Reshaping a nanobody against the FMN reductase SfnF

The starting design is a 121-residue nanobody that sits across helices, strands and loops of SfnF, an NADH-dependent FMN reductase from Pseudomonas putida. All structures and outcomes here are computed, and none has been confirmed by experiment.

Target sequence: MNTSVIRVVVVSGSLRAPSRTHGLLQALVEKLQARLSNLDVHWVRIAELCSALSGSLERDTASADLQLHLQAIEQADLLLVGSPVYRASYTGLFKHLFDLVDHQSLRGVPVVLAATGGSERHALMIDHQLRPLFAFFQAHTLPYGLYASVEAFDQHHLVEPAQFERIERVLDTVSAFFQIPVASAA

Starting binder: QVQLQESGGGLVQPGGSLRLSCAASGFQLSEFRMYWVRQAPEKGLEWVSVIMRLGIFSYYADSVKGRFTVSRDNAKNTLYLQMNSLKPEDAAQYYCAKPGGGSLSSGLDVRGQGTQVTVSS

Modelled complex:
Amino acid sequence: MNTSVIRVVVVSGSLRAPSRTHGLLQALVEKLQARLSNLDVHWVRIAELCSALSGSLERDTASADLQLHLQAIEQADLLLVGSPVYRASYTGLFKHLFDLVDHQSLRGVPVVLAATGGSERHALMIDHQLRPLFAFFQAHTLPYGLYASVEAFDQHHLVEPAQFERIERVLDTVSAFFQIPVASAA
Amino acid sequence: QVQLQESGGGLVQPGGSLRLSCAASGFQLSEFRMYWVRQAPEKGLEWVSVIMRLGIFSYYADSVKGRFTVSRDNAKNTLYLQMNSLKPEDAAQYYCAKPGGGSLSSGLDVRGQGTQVTVSS
């Protein structure tokens, strides 16, 4: 029986560590790992790449480490992307990372969109900023985004039960790309 | 030694059909979503279609939707493109591709010589 590895790439747009954005994405990864075996999870943390991204205007001159991250994104079977809301949008370095991604490489790729912010009024960042970016790539953005405000966290760890219920809904739609749907757990 | 070999092109009249094949070696086709792209003279690469790993989901450029069908036979390590109702603007060199990992800058790994499709009366 073929148990091919599923390449999951997780992009955290936070410029700082620790971060709530990373915490939301970590919760998503943990729930995904509970559903699917044989995952290869590759993290792209903007907080660790600030200097490399700031110094790179062109894909060809990017450092070897940054190019490996870009290649991982371009080879991903599933993208999980999240950013804190900065000035009503994703972080500038999150955008710059995707300016370096080959624009033809993400067509059809399922993408989970996530954001964190100070208030619920910023939840529209997902549909007004993130979704149009990945629509340019013609990626398959999932209809359910994940927005979490500061009240959903204990420090940087996601704790709000409604957010975990929303994560499960998102992952139901993700599973259709990789396997026959799994029976619901009670 | 990742290799992709395209075949099945040729000359066809408008409204005709062709079936392209892409034989893969050096990797298992089942591990990747696969693409068809094309290049007409003096133009860049144009995306045509993608088929996801399980073969359940496929997506097409608007210019070919409803006329072209991508499929895969993972047991034969082969990708196909059925092209129906061909138009003169479909004339191009056709390539298959897997997701990148070859050169420093490429998001798609186009390795074959391609196969020429010519549409004329």

Numbering is sequential along each chain, not by an antibody scheme. In the binder's CDR1 loop, Arg33 hydrogen-bonds to the backbone of target Glu74, Ala76 and Ser105. In CDR2, Arg53 forms a salt bridge with target Asp77, while Leu54 and Phe57 rest on target Phe178 and Phe177, respectively. In CDR3, Pro99 lies against target Gln75. Each round changes the best design so far, called the current lead, and is judged against it.

1. If we introduce R33K+F57L+L104S, should we expect the binder to improve? Result: No, expect a decline. Binder Lys33 keeps arginine's bonds to target Glu74 and Ser105 but loses Ala76 and Val109. Binder Leu57 trades target Ala176 for Pro110, and Ser104 gives up leucine's faint contacts. The pose also shifts, so no single change can be blamed.

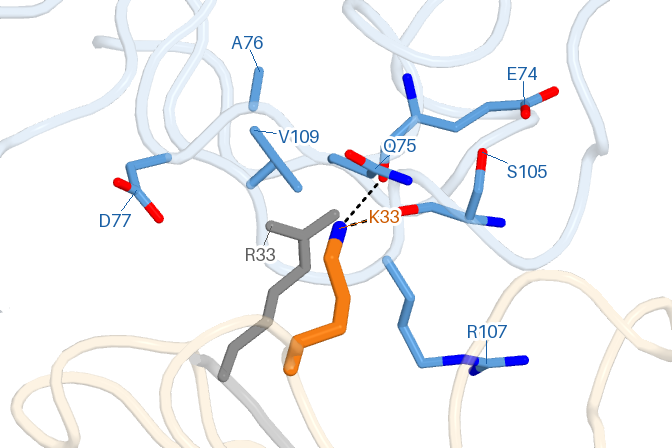
R33K, with the old side chain gray, the new one orange and target residues, including Glu74, Ala76 and Ser105, blue. Dashes in these pictures mark polar contacts in a single prediction; the discussion ignores those that don't recur across predictions.

2. Would you expect P99L+S106H to help the binder engage the target? Result: Yes, it is predicted to help, and this becomes the current lead. As the pose shifts, binder Leu99 lies against target Glu74 and Ser105, whereas proline met Gln75. Binder Ser106 only grazed the target, but His106 rests on target Arg59 and hydrogen-bonds to Asp60. The larger side chains may together seat CDR3 more fully.

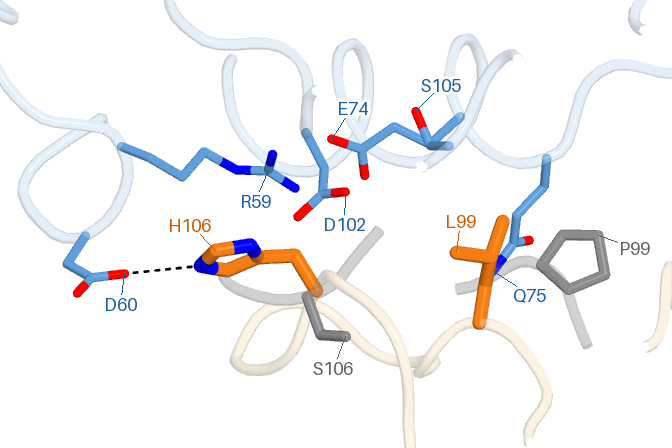
S106H and P99L with target Arg59, Asp60, Glu74 and Ser105.

3. What consequence does R33K+I56N have for binding? Result: Predicted binding is about the same, and the lead stays. Binder Lys33 again loses target Ala76 and Val109. In CDR2, Asn56 exchanges isoleucine's contact with target Pro181 for a hydrogen bond to the Phe177 backbone. The changes may offset each other, or each may matter little.

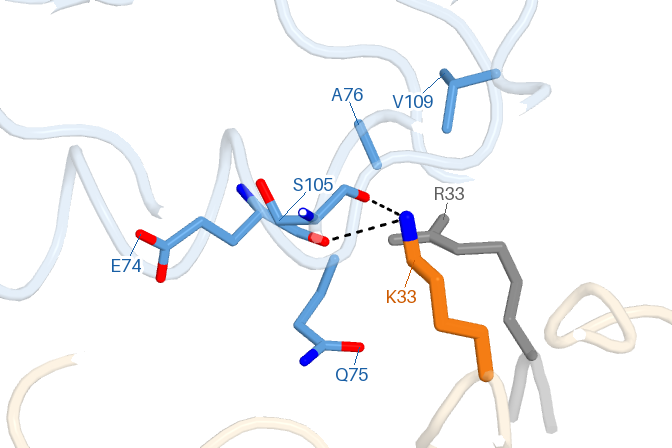
R33K with target Glu74, Ala76, Ser105 and Val109.

4. Does F57G tighten or loosen the binder's hold? Result: Neither; the modelled hold is essentially unaffected, and the change is not kept. Removing the ring ends its contact with target Phe177, but binder Ile56 gains a backbone hydrogen bond to that residue and meets target Ile180, which may compensate.

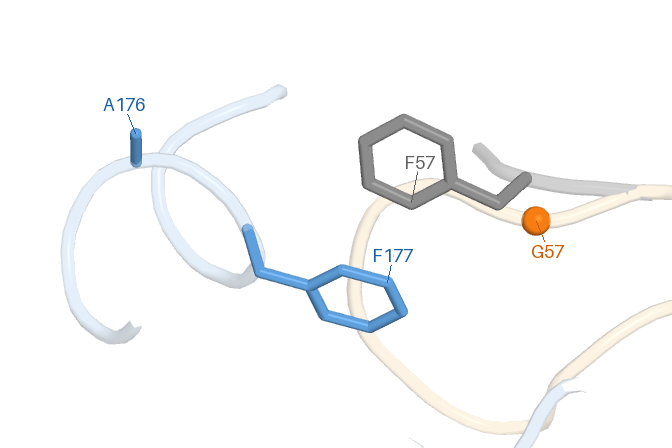
F57G with target Ala176 and Phe177.

5. Say we engineer F57Y+S103N into the binder: gain, loss, or no real change? Result: No real change is predicted, so the lead stands. Binder Tyr57 rests on target Phe177 just as phenylalanine did. In CDR3, Asn103, like serine, only skims the target helix around Gln71.

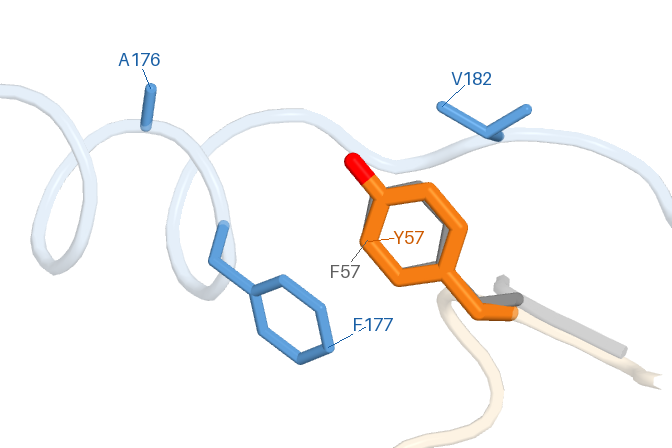
F57Y with target Ala176, Phe177 and Val182.

6. A quick check on M52Y+H106Q: gain, loss, or wash? Result: A large predicted loss. In the current lead, Met52 lies against target Gly108 and Val109, and His106 engages target Arg59 and Asp60. The variant cannot be placed reliably, so its contacts are unknown. A rigid ring may fit poorly where flexible methionine sat, but neither change is tested alone.

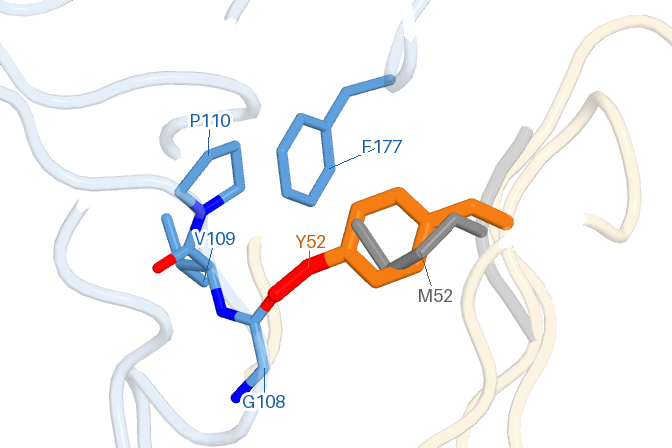
M52Y, with the old binder laid onto the new pose, near target Gly108, Val109 and Pro110.

7. If we introduce R33I+G102A, should we expect an improvement? Result: No, expect a steep decline. No dependable pose emerges. Isoleucine's side chain cannot supply the hydrogen bonds that binder Arg33 donates to the target backbone. Alanine might also constrain CDR3, where the Gly102 backbone bonds to target Gln71.

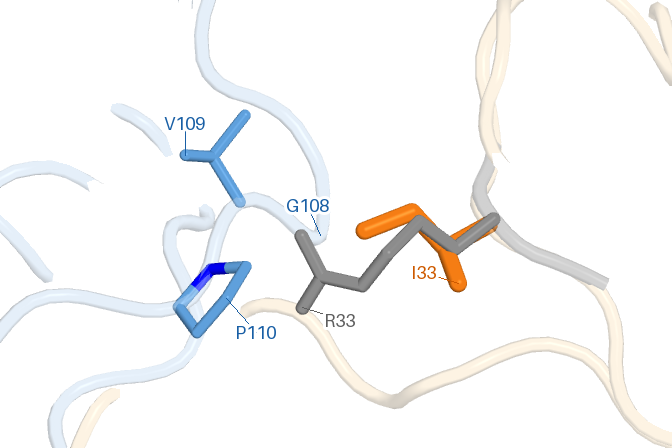
R33I, with the old binder laid onto the new pose, near target Gly108, Val109 and Pro110.

8. Would you expect E31Q+H106M to help engagement? Result: No, it is predicted to hinder it greatly. Binder Gln31 hydrogen-bonds to target Arg7, which Glu31 held through its backbone, but lacks the complementary charge. Binder Met106 loses histidine's contacts with target Arg59 and Asp60 and merely brushes Asp102. Either loss could contribute.

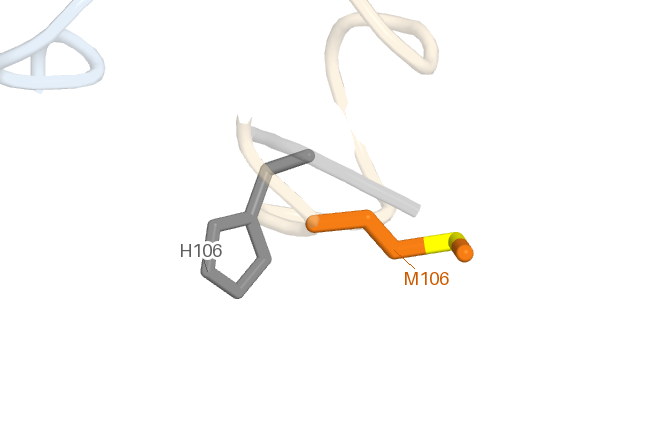
H106M, with the old binder laid onto the new pose and no target residue near enough to draw.

9. What does E31W+M52W+L99N do to binding? Result: Predicted binding becomes far weaker. The replaced residues met target Arg7, the Gly108 and Val109 loop, and Glu74 and Ser105, respectively. The new pose is too uncertain to read, though bulky tryptophans could crowd the interface, and asparagine removes leucine's nonpolar surface.

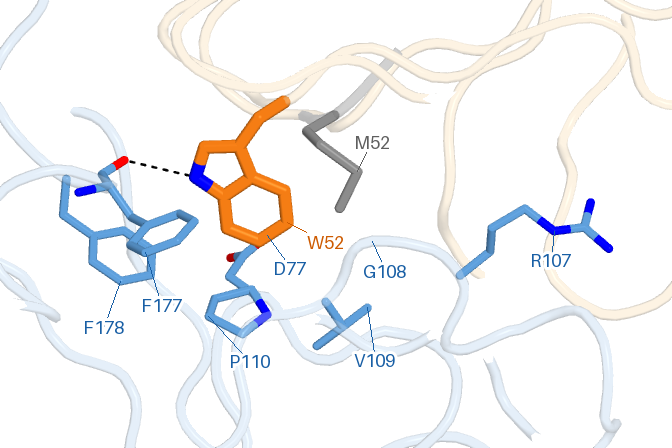
M52W with target Arg107, Gly108, Val109 and Phe177.

10. Does R33N+R53Y+H106D tighten or loosen the hold? Result: The modelled hold is much looser. There is no trustworthy pose to inspect. Binder Asn33 may be too short to reach arginine's backbone partners, Tyr53 cannot keep the salt bridge to target Asp77, and Asp106 puts an acid where histidine bonded to target Asp60.

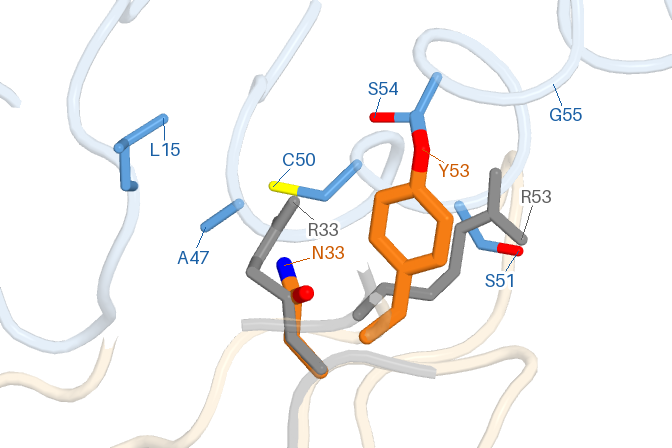
R53Y and R33N, with the old binder laid onto the new pose, near target Leu15, Cys50 and Ser54.

11. Say we build in F57E+S105N+H106E: gain, loss, or no real change? Result: A large computed loss. Binder Asn105 gains hydrogen bonds to target Arg59 and Gln67, where serine hardly made contact. However, binder Glu57 only grazes target Phe177, and Glu106 leaves target Arg59 and Asp60, perhaps repelled by nearby acids. New hydrogen bonds do not guarantee a better design.

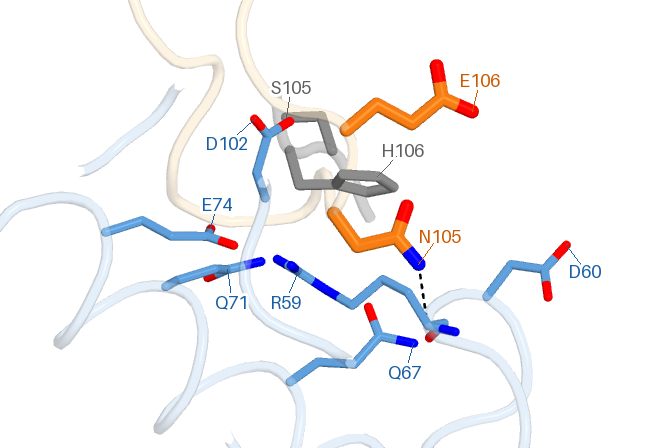
S105N and H106E with target Arg59, Asp60, Gln67 and Asp102.

12. A quick check on F32N+R33K+G101T: gain, loss, or wash? Result: A predicted gain, and all three changes enter the current lead. Binder position 32 has no lasting contact before or after, Lys33 keeps the bonds to target Glu74 and Ser105, and Thr101 newly brushes target Gln71 and Gln75. Binder Tyr59 adds a hydrogen bond to the target Gly108 backbone. These small differences do not clearly explain the gain, and earlier rounds containing R33K brought none.

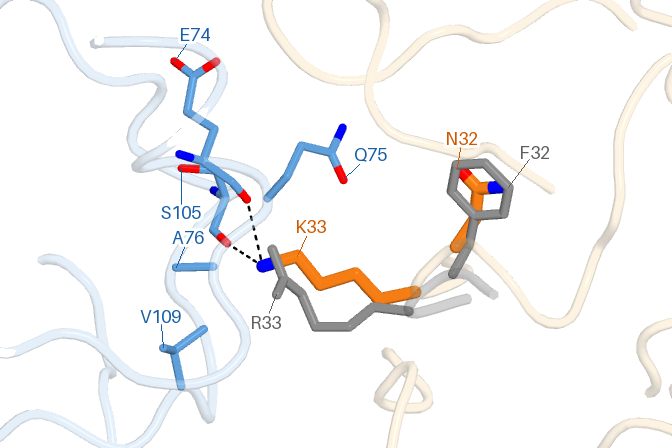
R33K and F32N with target Glu74, Gln75 and Ser105.

13. If we introduce Q28T+E31D, should the binder improve? Result: No, expect a slight decline. Binder position 28 stays off the interface. Binder Glu31 forms a salt bridge with target Arg7 in this comparison, while Asp31 scarcely reaches it, plausibly because its side chain is a carbon shorter.

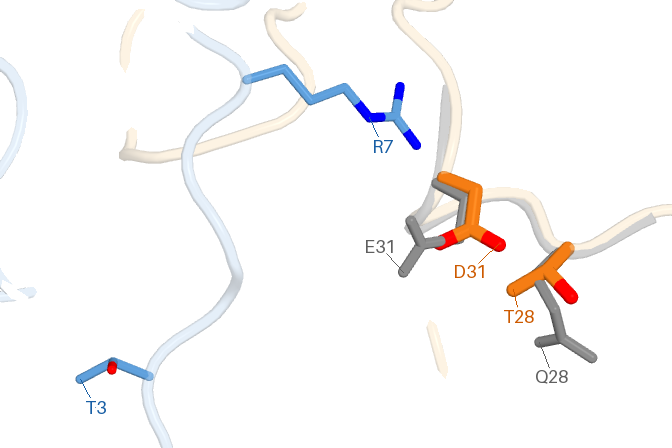
E31D and Q28T with target Thr3 and Arg7.

14. Would you expect F57G to help the current lead? Result: Yes, it is predicted to help slightly, and it is kept. The ring's contact with target Phe177 disappears, but binder Ile56 settles against Phe177 and Asp77, while binder Leu54 trades target Asp77 for Ser4. Glycine may let CDR2 rearrange. The same change was neutral in round 4, so its value seems to depend on the surrounding sequence.

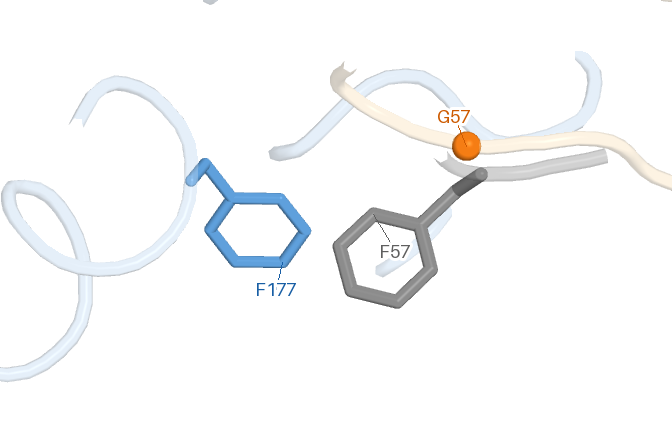
F57G with target Phe177.

15. What consequence does I56N+H106S have? Result: Predicted binding is essentially unchanged, and the lead stays. Binder Asn56 loses isoleucine's contacts with target Asp77 and Phe178 but bonds to the Phe177 backbone. Binder Ser106 meets target Asp102 instead of Arg59, and binder Gly107 bonds to Asp102 too. These alternatives may make up for the losses.

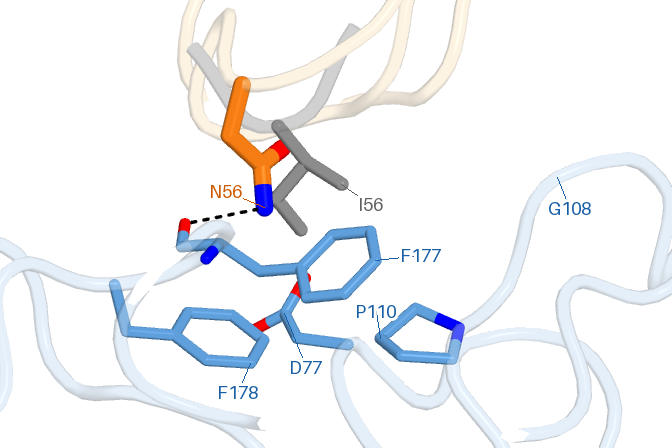
I56N with target Asp77, Phe177 and Phe178.

16. Does E31D+K33R+S58A tighten or loosen the hold? Result: The modelled hold loosens. Binder Arg33 regains target Ala76 and Val109, Asp31 keeps the backbone bond to target Arg7, and position 58 remains out of contact. Meanwhile, binder Leu54 slips from target Ser4 and Ile6 to Asp77. The contacts give no clear cause.

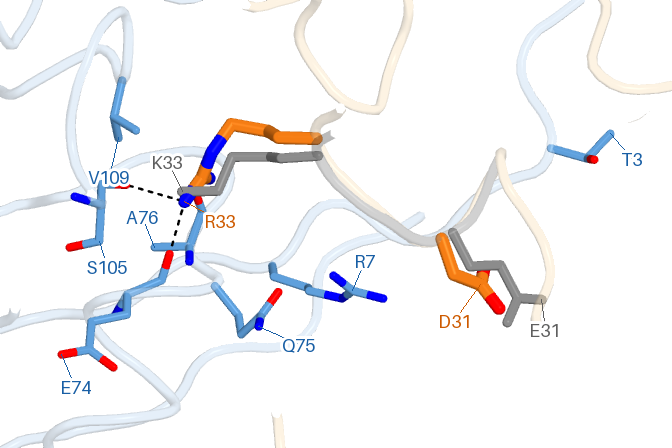
K33R and E31D with target Arg7, Glu74, Ala76 and Val109.

17. Say we engineer in E31S+I56F: gain, loss, or no real change? Result: A slight predicted loss. Binder Ser31 retains the backbone bond to target Arg7 but carries no charge. Binder Phe56 stays on target Phe177, adding a backbone bond and exchanging Asp77 and Phe178 for Ala176 and Ile180. Either the lost charge or the altered packing could be responsible.

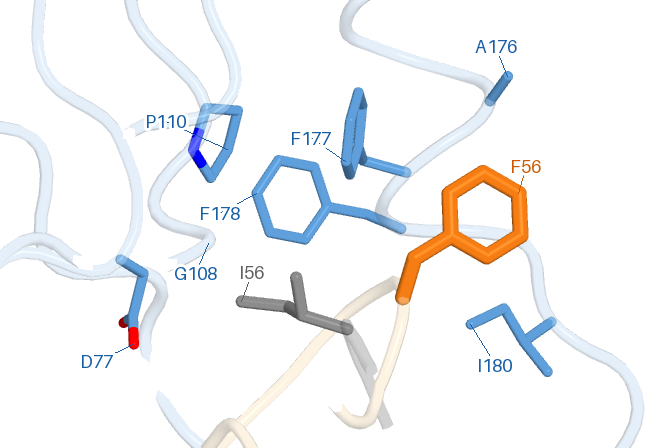
I56F with target Ala176, Phe177, Phe178 and Ile180.

18. A quick check on L54F+T101G+H106G: gain, loss, or wash? Result: A predicted loss. Binder Phe54 keeps leucine's partners and adds target Asn2 and Asp77, but binder Ile56 loses its packing. In CDR3, Gly101 gives up a faint contact with target Gln71, and Gly106 leaves target Arg59. The ring may displace its neighbour, and the glycines may make CDR3 too mobile.

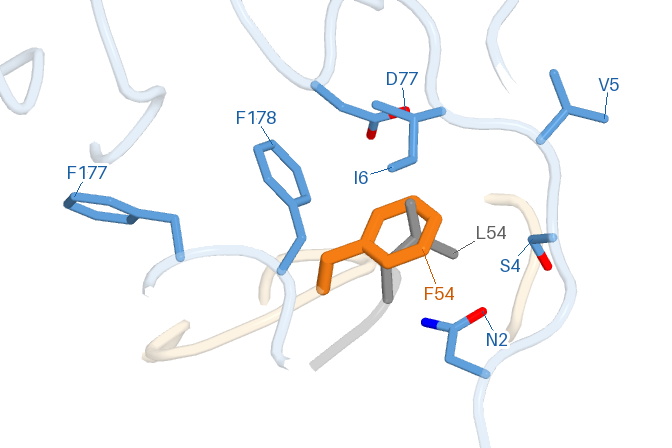
L54F with target Asn2, Ser4, Ile6, Asp77 and Phe178.

19. If we introduce Y59Q+H106Y, should we expect an improvement? Result: No, expect no meaningful change, and the lead stays. Binder Tyr106 lies on target Arg59 as histidine did, suggesting that either ring serves. Binder Gln59 reaches target Gly108 where tyrosine had no stable contact, while binder Ile56 exchanges its packing for a backbone bond to target Phe177.

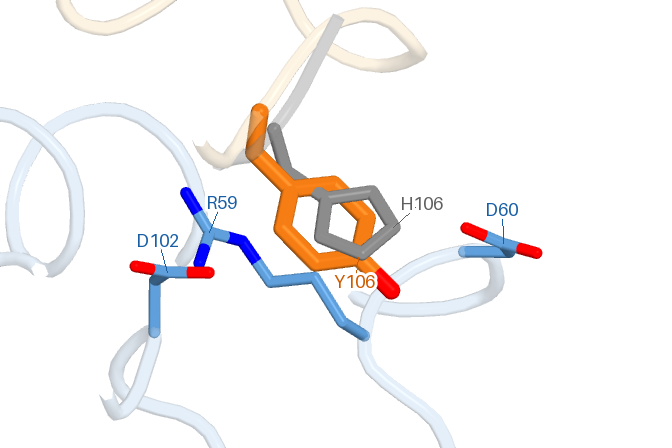
H106Y with target Arg59, Asp60 and Asp102.

The best design overall comes from round 14 and carries F32N+R33K+F57G+P99L+G101T+S106H. It is predicted to bind far better than the start, with moderate confidence in the modelled interface.

Final binder: QVQLQESGGGLVQPGGSLRLSCAASGFQLSENKMYWVRQAPEKGLEWVSVIMRLGIGSYYADSVKGRFTVSRDNAKNTLYLQMNSLKPEDAAQYYCAKLGTGSLSHGLDVRGQGTQVTVSS

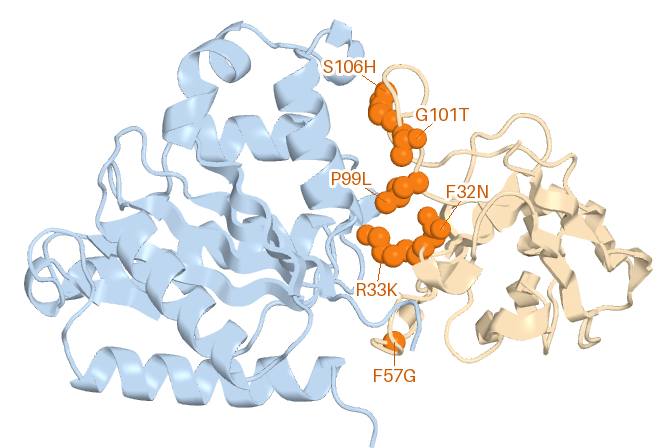
The final complex, with the target pale blue, the binder pale orange and side chains that differ from the start as orange spheres.

What does this target want from a binder? The predictions favor a long, positive hydrogen-bond donor at binder position 33, facing the backbone of target Glu74 and Ser105, with lysine in the best combination. They favor keeping binder Glu31 beside target Arg7 and Arg53 paired with target Asp77. Nonpolar packing comes from binder Met52 on target Val109, Leu54 and Ile56 around target Phe178, and Leu99 against target Glu74, Gln75 and Ser105. Binder Trp47 and Leu108, never varied, rest on target Arg107 and Gln104.

At binder position 106, histidine or tyrosine suits target Arg59, although serine is tolerated alongside Asn56. Position 57 needs no ring. The predictions disfavor designs with aromatics at 52, acids at 106, shorter uncharged residues at 33 or any of the tested replacements for Glu31. Those changes all came with others, so each warning is an inference from combinations.